User: The target is a DUF4840 domain-containing protein from an unclassified Siphonobacter.

Target sequence: MKTLPLYKTLFTLLTLVGLFFTSCKKDDGFYINPGDTKVVVGEYSGSVSVQGKSPQATSITINDTTMILKDVPMFEIIASVIKDTNKAQDAVNKIGKQNLEIEYTSILDENKNIEFINSPKNITFDMQEDGKTKKVVVSYKTKDLPVYNTKTKNLNFDMETSQITVDGQVMNSASIKFTYTNLIKK

Starting minibinder sequence: MELKLEEIRKYRVYVKLRDEDEPQVHEEKLDAEMIEQLLEVLAKRRDLVEEVVVEEDGEELVRLYFEP

Folding the sequences together gives this model.
């Protein structure tokens, strides 16, 4: 828990600016206005793959402020904490469907793509392990910004876990990767 | 709300493009991670973006000037 995260983040960003001195772009302009990007609002269907495994069907709802990832795959997350496969699957079945809300605003880039500046919320749930209830908190991040192609109406992005805690204890640091592909606006 | 450091707050963001007389003024609800992402996206476009200022409640928190 930190009280001054903004100052630390902003100082880091100042250093990053010095790394991008050259560019060969001849663009008409750059727009930052959520209203100009509202074409992303809607319902999407596509695929999610966990750790490079076979894709499974998924859906996403995007409203004016939030991307809602429905029924996020939880098995690999819980299996990273419960090593017995059967016990992990049983825990997954008992926690039910978990949705992930990602706060966003968006920016139109030079190629008529829309990038999502975003902050995923956590998923919090109680899980049973050997008769004991444990509180699990899963934090996420996107590695690169999600991108919506305005011509194909296609959304693609990667997401990964950034932290898993069980009863407040930070668990294994290995991230679990989720690849969302071919999300097409209905 | 044990995660207040990740709390979304209201900021005023000024984006000055090189070919425009007036800066764009945006009010955005952002957390620290989203501000970092925003500044990084704008920095990739420094040939178009001259300056970015981020304020909270009238207090300047960030001022970045980009060279082309």
């Amino acid at each position: 828990m930190k009280t001054l995260p903004l100052y630390k983040t902003l100082f880091t960003l100042l250093t990053l600016v010095g790394l991008f001195f050259t560019s060969c772009k001849k663009d008409d302009g750059f727009y930052i206005n959520p209203g100009d990007t509202k074409v992303v609002v809607g319902e999407y269907s596509g695929s999610v793959s966990v750790q490079g495994k076979s894709p499974q069907a998924t859906s996403i709802t995007i409203n004016d402020t939030t991307m809602i990832l429905k029924d996020v795959p939880m098995f690999e997350i819980i299996a990273s904490v419960i090593k017995d496969t059967n016990k992990a699957q049983d825990a997954v079945n008992k926690i039910g469907k978990q949705n992930l809300e990602i706060e966003y605003t968006s920016i139109l880039d030079e190629n008529k793509n829309i990038e999502f500046i975003n902050s995923p919320k956590n998923i919090t749930f109680d899980m049973q392990e050997d008769g004991k209830t444990k509180k699990v908190v899963v934090s996420y991040k996107t590695k690169d910004l999600p991108v919506y192609n305005t011509k194909t109406k296609n959304l693609n992005f990667d997401m990964e876990t950034s932290q898993i805690t069980v009863d407040g204890q930070v668990m294994n640091s290995a991230s679990i990767k989720f690849t969302y592909t071919n999300l097409i606006k209905k | 709300m044990e995660l207040k450091l990740e709390e979304i707050r209201k900021y005023r963001v000024y984006v000055k493009l090189r070919d425009e007389d007036e800066p764009q003024v945006h009010e955005e609800k952002l957390d620290a991670e989203m501000i970092e992402q925003l500044l990084e996206v704008l920095a990739k476009r420094r040939d178009l973006v001259e300056e970015v200022v981020v304020e909270e409640d009238g207090e300047e928190l960030v001022r970045l000037y980009f060279e082309p």

Advisor: Every structure and binding change discussed here is computed for each variant, not measured.

User: In the first round, how would you describe the impact on binding of leucine in place of the binder's His26 and phenylalanine in place of its Arg46?

Advisor: Strongly negative, by prediction. On the binder's second strand, Leu26 still touches target Ile32 but cannot make histidine's hydrogen bond to that residue's backbone. Phe46, in the helix, finds target Phe21, but the binder shifts and its Leu38 loses target Ile32. The starting design remains the current lead until a variant beats it.

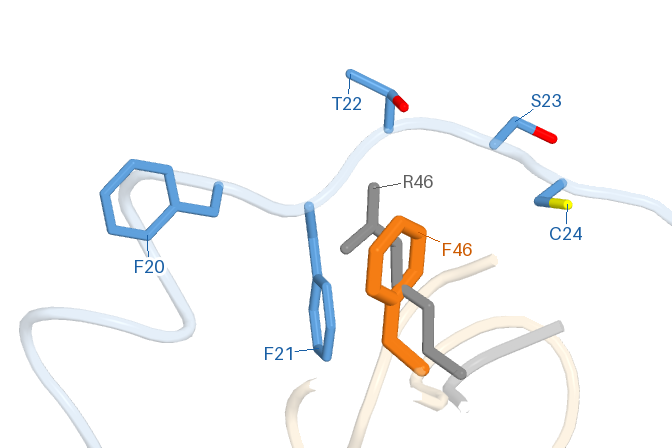
Phenylalanine in place of Arg46 near target Phe20 and Phe21, with the old side chain gray, the new one orange and target residues blue. Throughout, dashed lines are the polar contacts of just the one model drawn; the text goes by what most predictions agree on, which may be fewer bonds.

User: Does phenylalanine in place of Tyr11, with glutamine in place of Leu38, impair binding?

Advisor: Yes, predicted binding is severely impaired, and the binder cannot be placed reliably. Its first-strand Tyr11 has no lasting contact, whereas its helical Leu38 rests against target Ile32 and Ile117. A polar amide plausibly suits that greasy patch poorly.

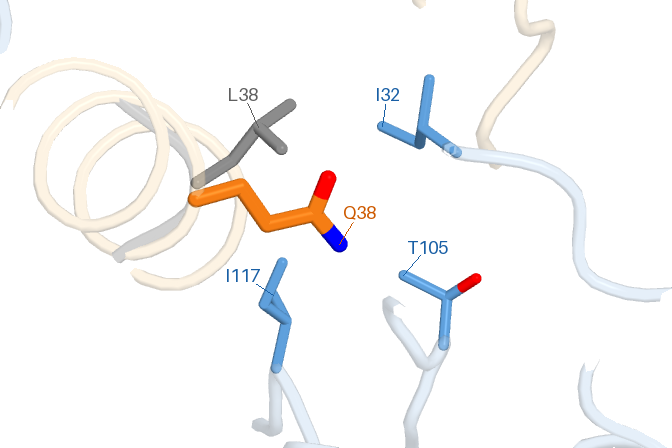
Glutamine in place of Leu38, overlaid on the earlier pose near target Ile32, Thr105 and Ile117.

User: With isoleucine in place of both Leu3 and Leu17, does the variant retain less affinity than the current lead?

Advisor: No, it is expected to retain about the same. Binder loop position 3 stays clear of the target, and first-strand position 17 gives up only a faint touch on target Phe30. Neither substitution is kept.

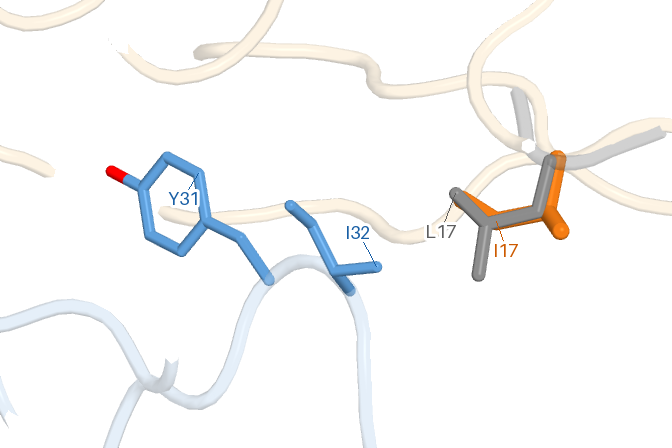
Isoleucine in place of Leu17 near target Tyr31 and Ile32.

User: Is glutamate in place of His26, with leucine in place of Gln37, harmful or helpful?

Advisor: Very harmful, the prediction suggests, with no dependable binding arrangement. Both original binder residues combine packing with a backbone hydrogen bond: His26 to target Ile32, and helical Gln37 to target Asn118 while lying against Ile117 and Leu145. Neither replacement normally donates such a bond, so either could be responsible.

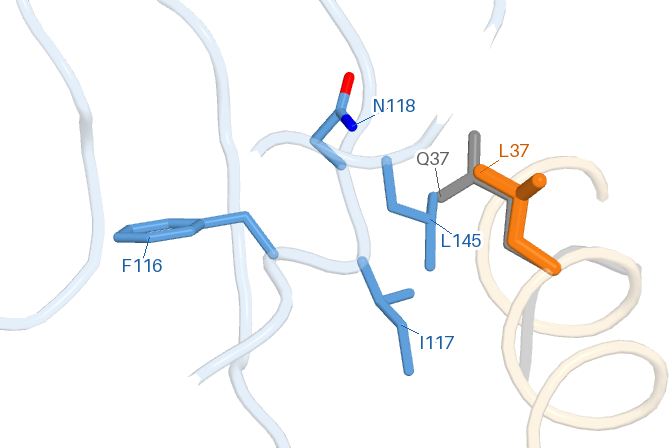
Leucine in place of Gln37, overlaid on the earlier pose near target Ile117, Asn118 and Leu145.

User: How does methionine in place of Leu17, with glutamate in place of Gln24, change affinity?

Advisor: It probably lowers it, going by the model. Binder Met17 only grazes target Phe30, as leucine does. On the second strand, Glu24 loses glutamine's hydrogen bond to the target's Phe30 backbone. Nothing replaces that bond, which may explain the drop.

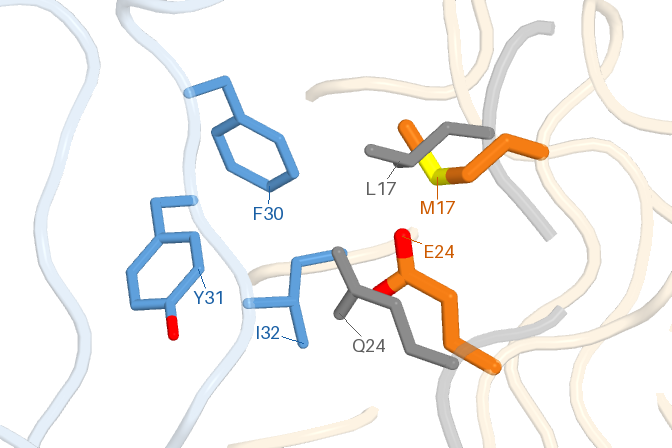
Methionine in place of Leu17 and glutamate in place of Gln24 near target Phe30, Tyr31 and Ile32.

User: What is the impact of leucine in place of Lys4 and methionine in place of Leu38?

Advisor: The forecast is strongly negative, and no trustworthy complex emerges. The binder's loop residue Lys4 has no regular contact, so suspicion falls on position 38. Methionine is also hydrophobic, hinting that target Ile32 and Ile117 may need leucine's branched shape.

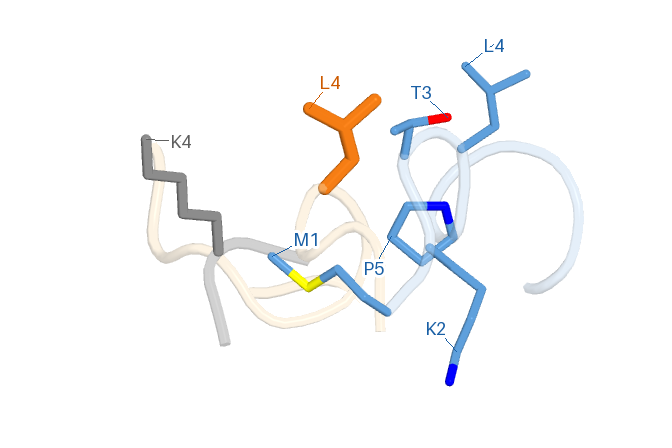
Leucine in place of Lys4, overlaid on the earlier pose near target Met1 through Pro5.

User: Does lysine in place of Leu17, with arginine in place of Glu20, impair binding?

Advisor: No, it greatly improves predicted binding, and this variant becomes the current lead. Binder Lys17 turns a marginal contact into a hydrogen bond with the target's Phe30 backbone. Loop residue Arg20 brushes target Asp27 and Asp28, where glutamate made no contact. As the binder resettles, its Arg45 adds a salt bridge to target Glu115. Positive charge seems to suit this acidic loop, though the two substitutions share the credit.

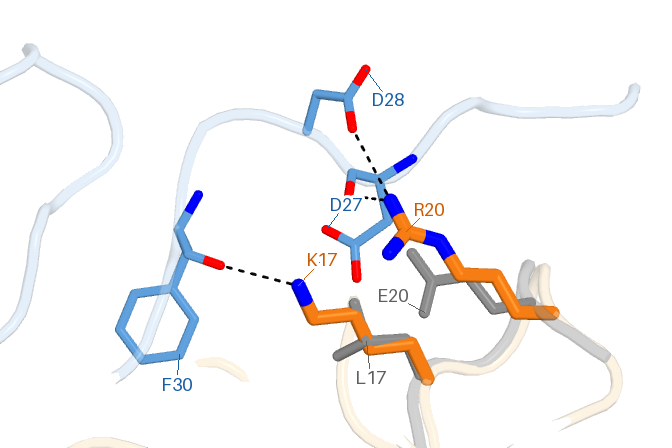
Lysine in place of Leu17 and arginine in place of Glu20 near target Asp27, Asp28 and Phe30.

User: With glutamine in place of Arg20 and leucine in place of Glu22, does the variant retain less affinity?

Advisor: Yes, it is predicted to retain less. Binder Gln20 no longer reaches target Asp27 and Asp28, and loop position 22 stays out of contact. Despite new contacts elsewhere, losing a positive charge beside those aspartates may be costly.

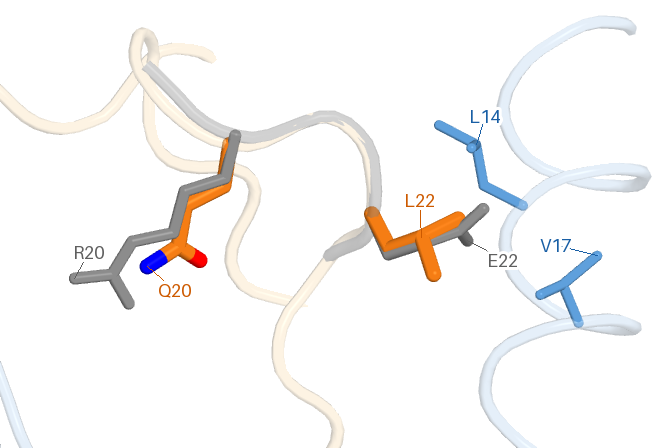
Glutamine in place of Arg20 and leucine in place of Glu22, with target Leu14 and Val17.

User: Is lysine in place of Asp19, with leucine in place of Asp31, harmful or helpful?

Advisor: Very harmful, as modelled. Both sit in binder loops. Asp19 lies against target Lys25, whereas Lys19 only skims target Lys26, perhaps repelled by like charge. Leu31 cannot make aspartate's hydrogen bond to target Ser119, and the binder's Ile8 also leaves target Glu103.

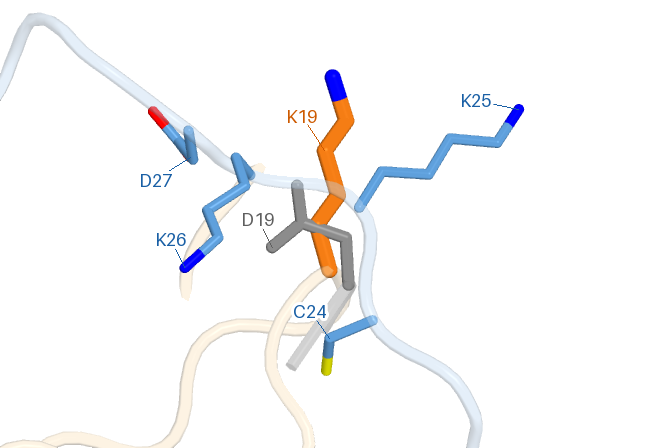
Lysine in place of Asp19 near target Lys25, Lys26 and Asp27.

User: How does leucine in place of Lys17, with lysine in place of Glu22, change affinity?

Advisor: It is predicted to fall sharply. The binder docks differently, with Leu17 lacking the bond to the target's Phe30 backbone and just reaching target Leu145, while Lys22 grazes target Gly29. Lys17 may therefore help fix the binder's orientation.

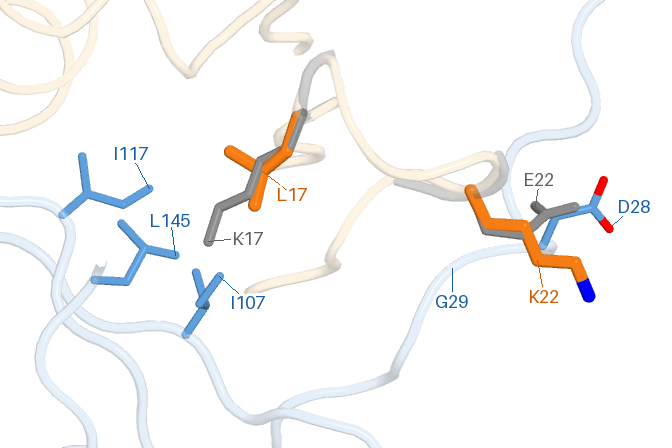
Leucine in place of Lys17 and lysine in place of Glu22, with target Asp28, Gly29 and Leu145.

User: How would you describe the impact of phenylalanine in place of Met34 and asparagine in place of Leu38?

Advisor: Strongly negative in the model, which settles on no convincing placement. In the binder's helix, flexible Met34 fits against target Tyr104, Ile117, Asn118 and Ser119, where a rigid ring might not. Asn38 would also put a polar group beside target Ile117.

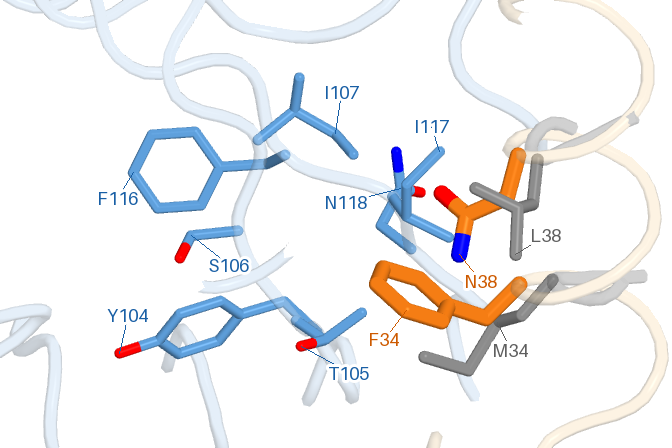
Phenylalanine in place of Met34 and asparagine in place of Leu38, overlaid on the earlier pose near target Tyr104, Ile117 and Asn118.

User: Does glutamate in place of both Lys17 and Asp21 impair binding?

Advisor: Yes, computed binding is impaired. Binder Glu17 still hydrogen-bonds to the target's Phe30 backbone, and loop position 21 touches nothing either way. However, binder Arg45 loses its salt bridge to target Glu110. The bond alone seems insufficient, and charge near the target's aspartates may matter too.

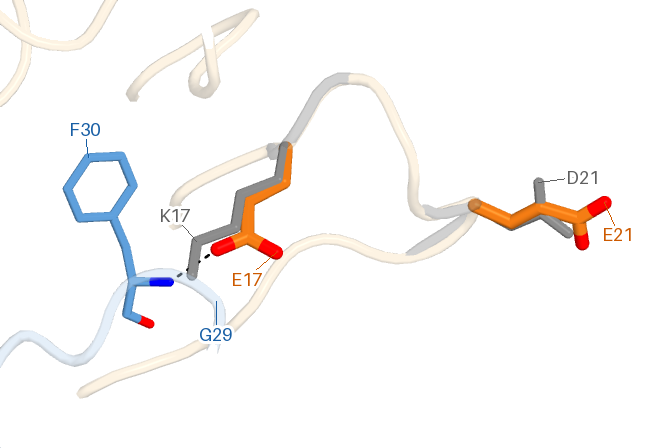
Glutamate in place of both Lys17 and Asp21, with target Gly29 and Phe30.

User: With alanine in place of Glu28 and asparagine in place of Asp31, does the variant retain less affinity?

Advisor: No, predicted affinity is about the same, and the current lead stays. Binder Asn31 preserves the hydrogen bond to target Ser119, so charge looks optional there. Second-strand Ala28 loses the bond to target Thr105, but binder Leu30 moves against that threonine, possibly compensating.

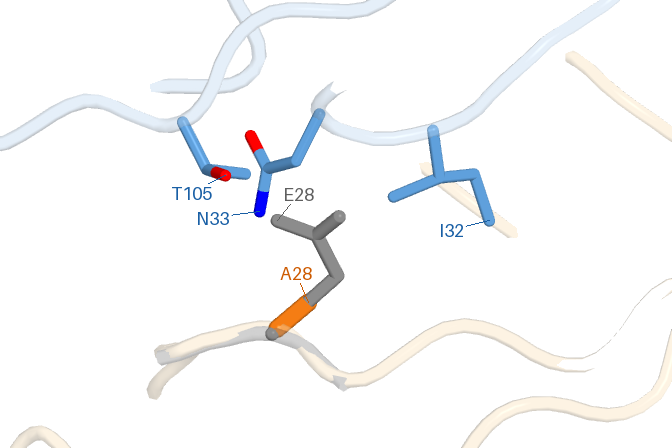
Alanine in place of Glu28 near target Ile32, Asn33 and Thr105.

User: Is isoleucine in place of Glu22, with leucine in place of Val41, harmful or helpful?

Advisor: Harmful, according to the prediction. Binder Ile22 gains contact with target Phe21, and helical Leu41 meets target Ile107, where the current lead's valine only brushes target Leu145. These added contacts do not explain the decline.

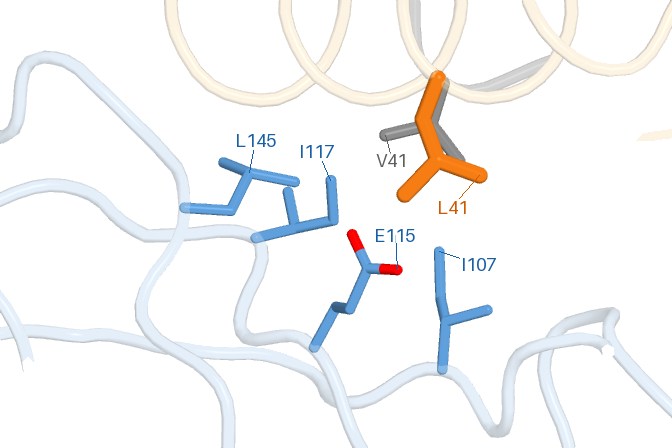
Leucine in place of Val41 near target Ile107, Ile117 and Leu145.

User: How does threonine in place of Leu38, with lysine in place of Arg45, change affinity?

Advisor: The model expects a large drop. The binder's shorter Thr38 hardly reaches target Ile117. Further along the helix, Lys45 keeps the salt bridge to target Glu110 but loses the one to Glu115 and the contact with Phe30. Arginine's broad, flat tip seems better able to serve all three.

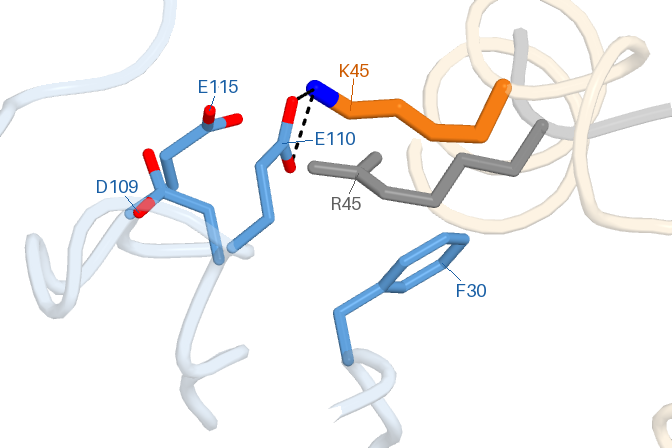
Lysine in place of Arg45 near target Phe30, Glu110 and Glu115.

User: What is the impact of leucine in place of Lys17 and glutamine in place of Glu28?

Advisor: Strongly negative, by prediction. Binder Leu17 loses the bond to the target's Phe30 backbone, Gln28 drops its bond to target Thr105, and Arg45 parts from target Glu115. Since alanine at 28 is tolerated and both reversions at 17 fare badly, losing the lysine is the likelier cause.

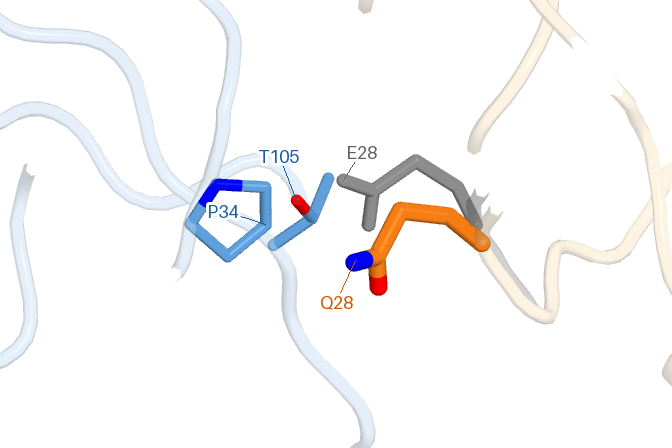
Glutamine in place of Glu28 near target Pro34 and Thr105.

User: Does methionine in place of Arg20, with glycine in place of Leu48, impair binding?

Advisor: Yes, modelled binding is impaired. Binder Met20 loses touch with target Asp27 and Asp28, and helical Gly48 gives up leucine's contact with Asp27. Binder Arg45 also loses its salt bridge to target Glu110. Both uncharged replacements for Arg20 accompany declines, though glycine could also loosen the helix.

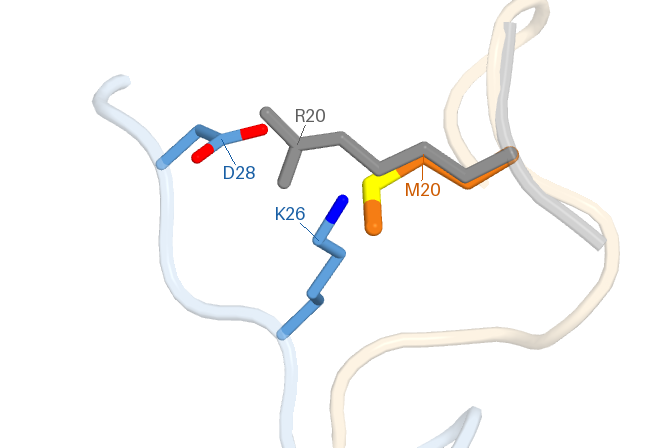
Methionine in place of Arg20 near target Lys26 and Asp28.

User: With serine in place of Asp19 and glutamate in place of Gln24, does the variant retain less affinity?

Advisor: No, it is predicted to hold more, and both substitutions are kept. Binder Ser19 trades contact with target Lys25 for a hydrogen bond to target Asp28, while binder Lys17 gains a salt bridge to that aspartate. Glu24 brings a like charge near Asp28, so it may be merely tolerated. Unlike in the starting design, Gln24 here has no hydrogen bond to lose.

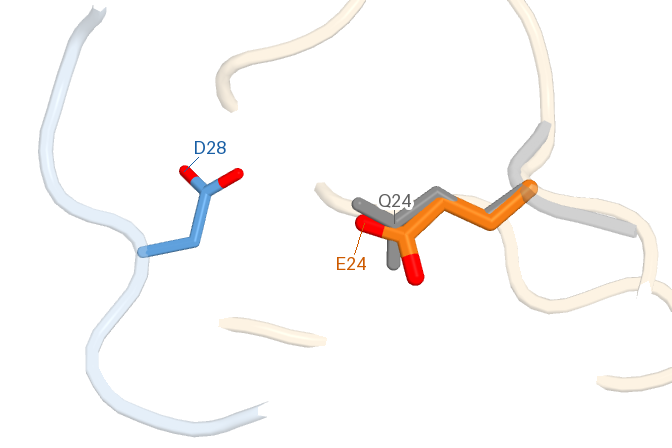
Glutamate in place of Gln24 near target Asp28.

User: Which design is best overall, and what does this target want from a binder?

Advisor: The best is that last variant, with Lys17, Ser19, Arg20 and Glu24. It is predicted to bind far better than the start, with a confidently modelled interface.

Final sequence: MELKLEEIRKYRVYVKKRSRDEPEVHEEKLDAEMIEQLLEVLAKRRDLVEEVVVEEDGEELVRLYFEP

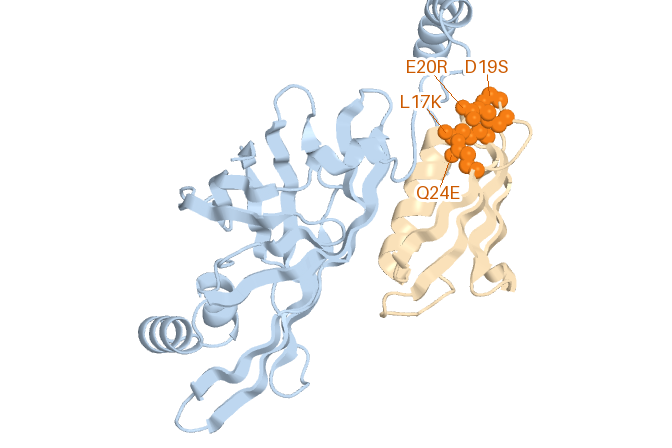
The whole final complex, with the target pale blue, the binder pale orange and side chains that differ from the start as orange spheres.

Substitutions come in pairs, so single-position preferences are inferences. The predictions favor a binder helix with flexible Met34 against target Tyr104 and Ile117 through Ser119, Leu38 against target Ile32 and Ile117, and Gln37 bonding to the target's Asn118 backbone. Binder Val41 covers target Ile107, while Leu42, Leu48 and Val49 gather around target Phe30. Binder Arg45 bridges target Glu110 and Glu115.

At target Asp28, they favor positive charges and hydrogen-bond donors: binder Lys17, which also holds the target's Phe30 backbone, Ser19 and Arg20. They also favor keeping binder His26 beside target Ile32 and a polar residue at 31 for target Ser119.

They argue against replacing binder Leu38, stripping the positive charge from 17 or 20, swapping Arg45 for lysine, or trading hydrogen-bonding residues for greasy ones.